# Minibinder variants against the molybdopterin synthase sulfur carrier subunit

The target is the molybdopterin synthase sulfur carrier subunit from unclassified Acidobacteriota.

Target sequence: MAPVSQTVRVKVLFFGRLKDVLGHSEEFLDLADASTIEELFALYAARIPELAKYRSSVVASRNEEFASWDTPLRSGDEVAFLPPVSGG

Starting binder sequence: NEEELKNLSPEERERRKRLQLRYGRRLGIELVSRMQNEKSEEAKNMLKEFFGFSDKEIDSLFKKYPHPKDSDVKRIAGQVAVKFLMINL

Here is the predicted structure of the unmutated complex.
């Protein structure tokens, strides 16, 4: 057994206004092994701080099933973030 | 901001619509579960936050389905999924 890359490659989808804030609707991203959905979102929020305010109201999914934020990701996973329609 | 979506092929646009309907339906199922389990305020919040329902539309939905049966789940989920698609286009 030899060490291999400790990254996983996931497809990330953004719906609604998250798509508008990010400027595009999907991309592929390499993550550290065992990264969670929460850590994936945090990478985007670090890049675009405005996204952080959506964290508590966004629903996350993995492979078209709703998933908890602490769900670990594997290569080939598709993660989607679905925002609320309107703010307050 | 430029619209990267303009560069999507017709096939990619159709894939996006299918995904939106699928996710809308799954959210719809969670919504109906709350309606069936006496969690009306949570369901109303979901209708506002994820499906863009007005208070009037919410009142109408609850009047039509005050106690949704299992046989109503697909119908309600489908109805709200179409609204989810329309607001996410």
């Amino acid at each position: 057994m030899a060490p291999v890359s400790q990254t996983v490659r996931v497809k990330v989808l953004f719906f609604g206004r998250l798509k508008d804030v990010l400027g595009h609707s999907e991309e592929f991203l390499d993550l550290a092994d065992a990264s969670t959905i929460e850590e994936l979102f945090a990478l985007y929020a670090a890049r675009i701080p405005e996204l952080a305010k959506y964290r508590s109201s966004v629903v996350a999914s993995r492979n078209e099933e709703f998933a908890s934020w602490d769900t670990p990701l594997r290569s080939g996973d598709e993660v989607a973030f679905l925002p609320p329609v309107s703010g307050g | 901001n430029e619209e990267e979506l303009k560069n999507l092929s017709p096939e990619e646009r159709e894939r996006r619509k299918r995904l939106q309907l699928r996710y809308g339906r799954r959210l719809g199922i969670e919504l109906v579960s709350r309606m069936q389990n006496e969690k009306s305020e949570e369901a109303k919040n979901m209708l506002k936050e994820f499906f863009g329902f007005s208070d009037k539309e919410i009142d109408s939905l609850f009047k039509k389905y005050p106690h949704p049966k299992d046989s109503d789940v697909k119908r309600i989920a489908g109805q709200v999924a179409v609204k989810f698609l329309m607001i996410n286009l």

All structures and binding effects described here are computed, and none is measured.

1. What happens when the binder takes L8→A in a loop and Y23→T in helix 1? The pair is predicted to weaken binding, so the starting design stays. L8 has no stable contact, whereas Y23 lies against target F15, E64 and A80 and hydrogen-bonds to S61. That makes Y23→T the likelier cause, but the mutant cannot be placed reliably on the target, and the two effects are not separated.

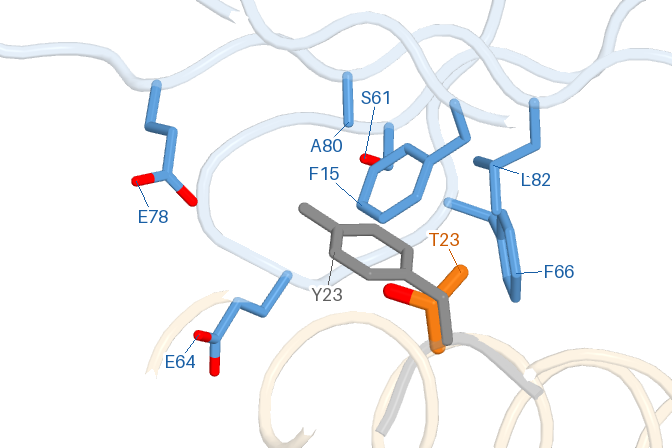
Y23→T, overlaid on the earlier pose near target F15, S61, E64 and A80, with the old side chain gray, the new one orange and target residues blue. In every panel, a dashed line is a polar contact in that particular model; only those that persist from model to model count as bonds in the text.

2. How does the binder fare with R16→E in helix 1 and M46→L in helix 2? Predicted affinity is much higher, and both replacements are carried forward. R16 only grazes target S25, while the oppositely charged E16 forms a salt bridge with target K19. M46 has no lasting partner, while L46 rests against target F66. Charge pairing and hydrophobic packing may both contribute.

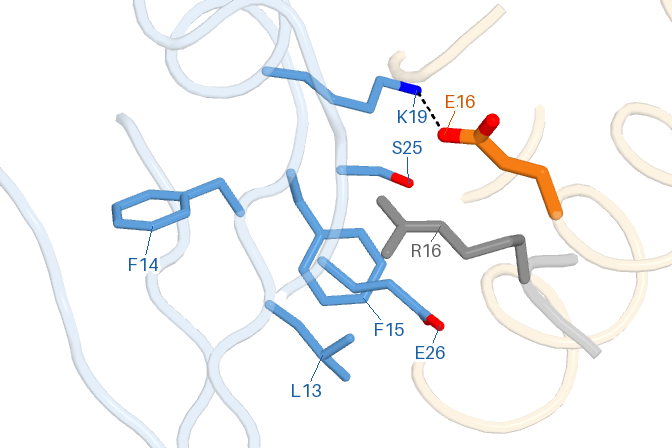
R16→E beside target F15, K19, S25 and E26.

3. What does F84→W do in the binder's helix 4? It is predicted to be very damaging and is dropped. Either ring touches target F15 and L82, and elsewhere binder R22 stops packing against target E64. These contacts explain little, though the larger ring may fit the site poorly.

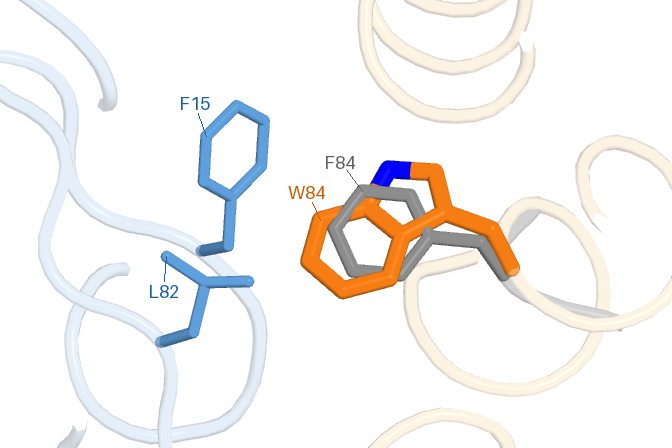
F84→W with target F15 and L82.

4. What follows from combining R26→H and L31→F in binder helix 1? Predicted affinity falls far below that of the best design so far. R26 packs against target E64 and forms a salt bridge with it, and L31 touches target F66. The mutant has no dependable modelled position, so a shorter reach at 26 and crowding at 31 are only possible causes.

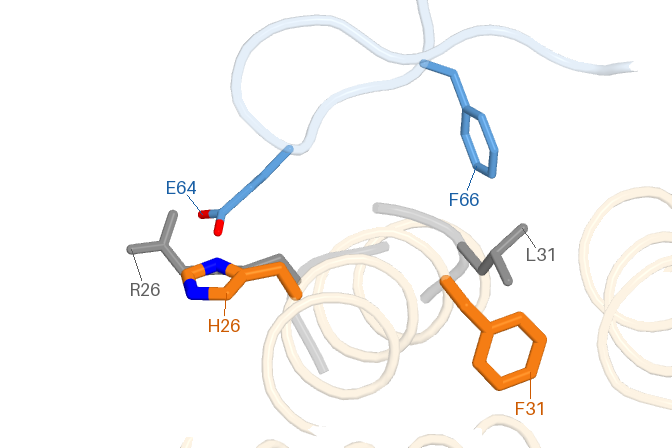
R26→H and L31→F with target E64 and F66.

5. Does I87→M, in binder helix 4, make a difference? It is predicted to weaken binding and is not kept. Both side chains contact target V85, and binder R26 even gains a salt bridge with target E65. The contacts do not account for the loss, though branched isoleucine may sit more snugly than flexible methionine.

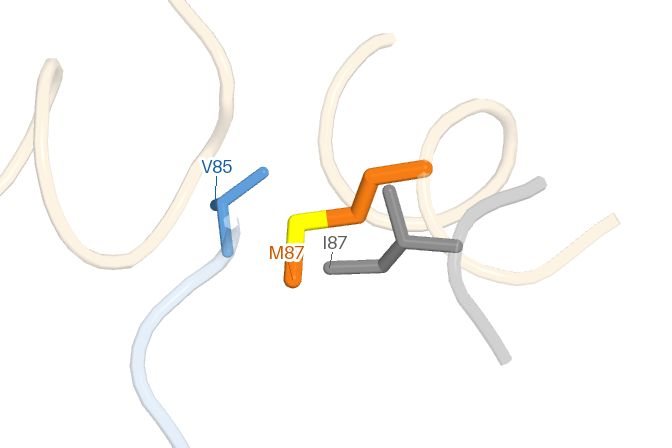
I87→M next to target V85.

6. What is the effect of Y23→V in binder helix 1? It is predicted to be advantageous, and this mutant becomes the best design so far. Y23 touches target L13, F15, E64, E78 and A80 and hydrogen-bonds to E78, while valine keeps only F15. Among nearby shifts, binder L27 gains contact with target E64. A small nonpolar residue may let the helix settle better, which the similarly sized but polar threonine in mutant 1 may not allow.

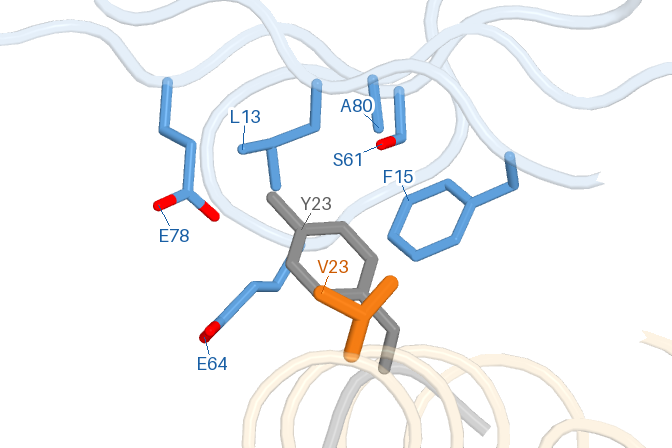
Y23→V among target L13, F15, E64, E78 and A80.

7. What if E16→R puts arginine back in binder helix 1? Predicted affinity is much lower, so E16 stays. Glutamate has a salt bridge with target K19 and a hydrogen bond to target S25, whereas arginine merely brushes both and brings a positive charge toward the lysine. Because binder L46 is unchanged, this mutant shows that position 16 matters in its own right.

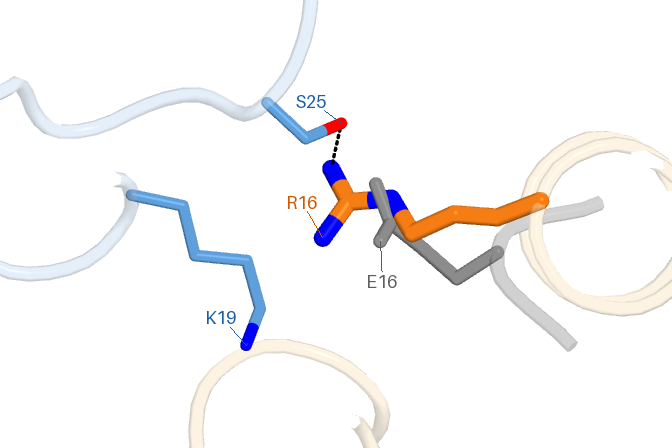
E16→R with target K19 and S25.

8. How does the binder respond to L31→W in helix 1? The replacement is predicted to weaken binding sharply. Leucine lies against target F66, and with tryptophan no reliable arrangement of the complex emerges. Taken with mutant 4, this suggests too little room for an aromatic ring at position 31.

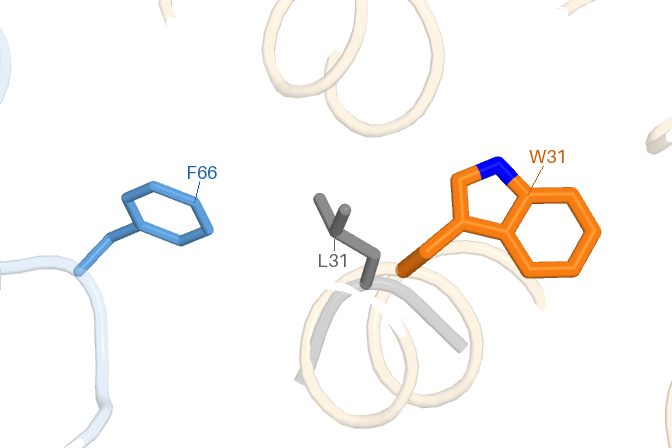
L31→W, overlaid on the earlier pose beside target F66.

9. What comes of F50→I in binder helix 2? It is predicted to be damaging, and phenylalanine is retained. F50 spans target V59, L82, P83 and P84, but isoleucine reaches only the first two, and binder L31 also loses target F66. The broad ring probably covers the two prolines in a way that a shorter side chain cannot.

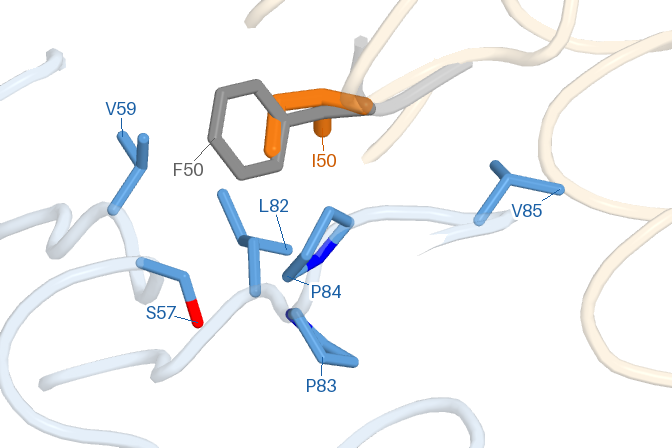
F50→I near target V59, L82, P83 and P84.

10. Where does E30→Q, in helix 1, leave the binder? It is predicted to strengthen binding and joins the best design so far. Both residues lie against target E65 and F66, although glutamine lacks glutamate's hydrogen bond to the F66 backbone. Removing a negative charge beside the acidic E65 plausibly outweighs that loss.

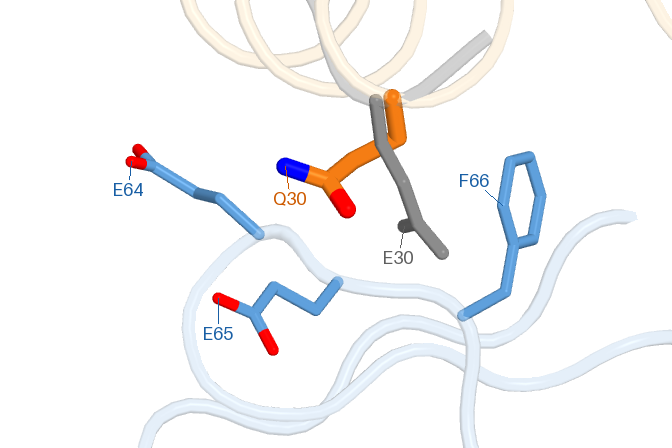
E30→Q alongside target E64, E65 and F66.

11. What does L27→S, also in binder helix 1, bring about? Predicted affinity is far lower. Leucine contacts target E64, E65, F66 and L82, while serine retains only F66. Binder L31, L46 and F51 all lose contact with that ring too, although a few new contacts appear elsewhere. L27 seems to hold together a hydrophobic cluster that a small polar residue cannot support.

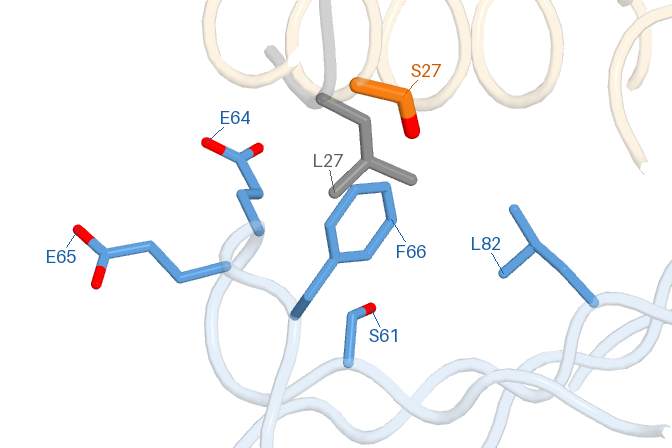
L27→S among target E64, E65, F66 and L82.

12. How do K6→D in a loop and R22→A in helix 1 affect the binder? Together they are predicted to be highly damaging. Position 6 has no stable contact with either residue. R22, despite lying near the positive target K11, forms salt bridges with target E64 and E78, and alanine makes neither. Their loss is the likely cause, though this pair cannot establish it.

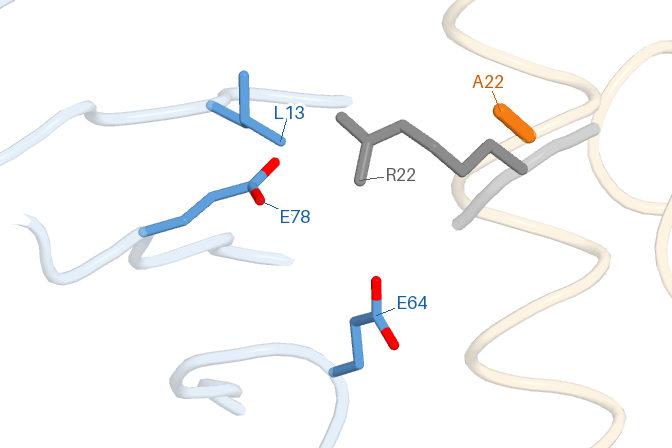
R22→A with target L13, E64 and E78.

13. What happens with R22→M alone in the binder? It is predicted to weaken binding greatly, so R22 remains. Methionine is long but uncharged, loses the salt bridges to target E64 and E78, and finds no lasting contact of its own. Length alone appears insufficient where the target presents two acidic side chains.

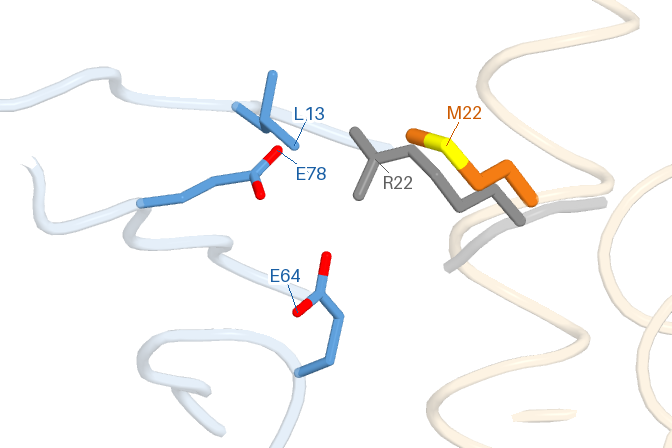
R22→M with target L13, E64 and E78.

14. Does the binder loop replacement K6→Q matter? It is predicted to be tolerated, with about the same affinity, and is not adopted. Neither residue engages the target consistently. Elsewhere, binder N88 gains a backbone hydrogen bond with target K19 while binder E16 loses its salt bridge to that lysine, a hint that this bridge is not the whole value of E16.

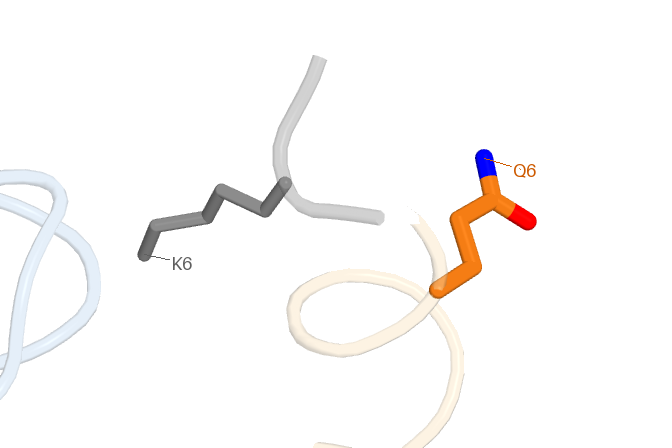
K6→Q, with the old binder overlaid on the new pose and no target residue near enough to draw.

15. What results from E16→L in binder helix 1? Predicted affinity is lower than for the best design so far. Leucine only skims target S25, giving up both the hydrogen bond there and the salt bridge with target K19, and binder L19 loses target F15. The penalty is milder than with arginine, consistent with a site that prefers negative charge to none, and none to positive.

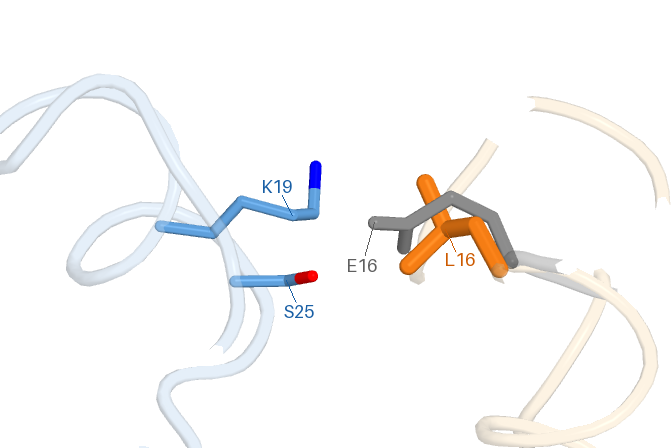
E16→L beside target K19 and S25.

16. How does R26→V play out in binder helix 1? It is predicted to be severely damaging. Arginine both lies along target E64 and pairs with its charge, while the mutant's placement is too uncertain to assign contacts. Valine may be too short to reach, and its branching near the backbone is generally unfavorable in a helix.

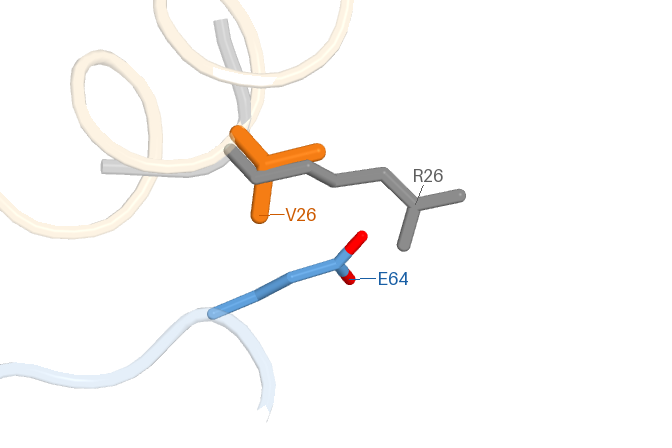
R26→V next to target E64.

17. What happens when the binder carries R26→Y in helix 1 and E49→Y in helix 2? The pair is predicted to be tolerated, with no clear gain, and is not carried forward. Y26 still rests against target E64 without the salt bridge, and Y49 keeps the backbone-to-backbone hydrogen bond with target V85. Packing may therefore matter more than charge at 26, although the two replacements could offset each other.

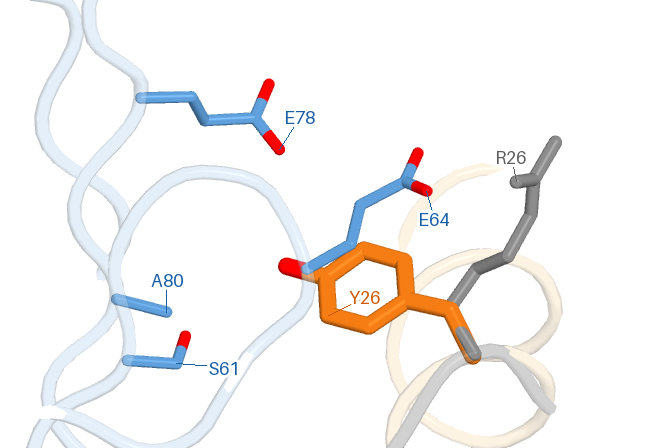
R26→Y near target S61, E64, E78 and A80.

The best design overall is mutant 10, which carries R16→E, Y23→V, E30→Q and M46→L. Its interface is modelled with confidence, and its predicted affinity is much higher than that of the starting design.

Final binder sequence: NEEELKNLSPEEREREKRLQLRVGRRLGIQLVSRMQNEKSEEAKNLLKEFFGFSDKEIDSLFKKYPHPKDSDVKRIAGQVAVKFLMINL

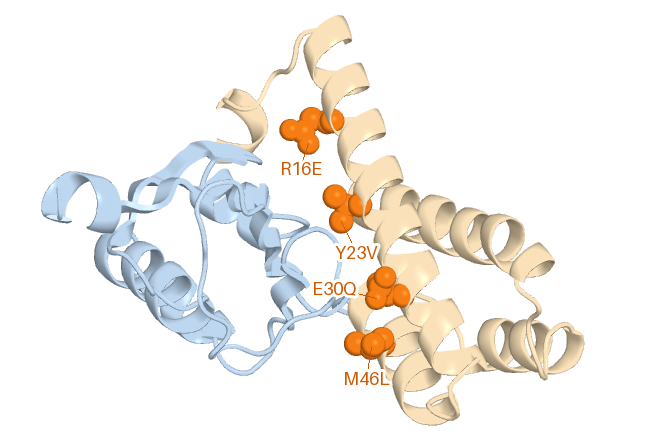
The final complex, with the target pale blue, the binder pale orange and side chains that differ from the start as orange spheres.

Against this target, the predictions favor a closely fitted hydrophobic center. Binder L27, L31 and L46 gather around target F66, and binder F50 covers target V59, L82, P83 and P84. A small nonpolar residue at binder position 23 and phenylalanine at 84 meet target F15, while isoleucine at 87 suits target V85. Around this center, the favored binder has glutamate at 16 near target K19 and S25, arginine at 22 for target E64 and E78, and neutral glutamine at 30 beside target E65. Position 26 appears to need a side chain long enough to lie against target E64.

The predictions argue against tryptophan at binder positions 31 or 84, serine at 27, valine at 26, isoleucine at 50 and methionine at 87. They also disfavor removing the charge at 22, or removing or reversing it at 16. As position 23 shows, a side chain with more contacts is not always the one with higher predicted affinity.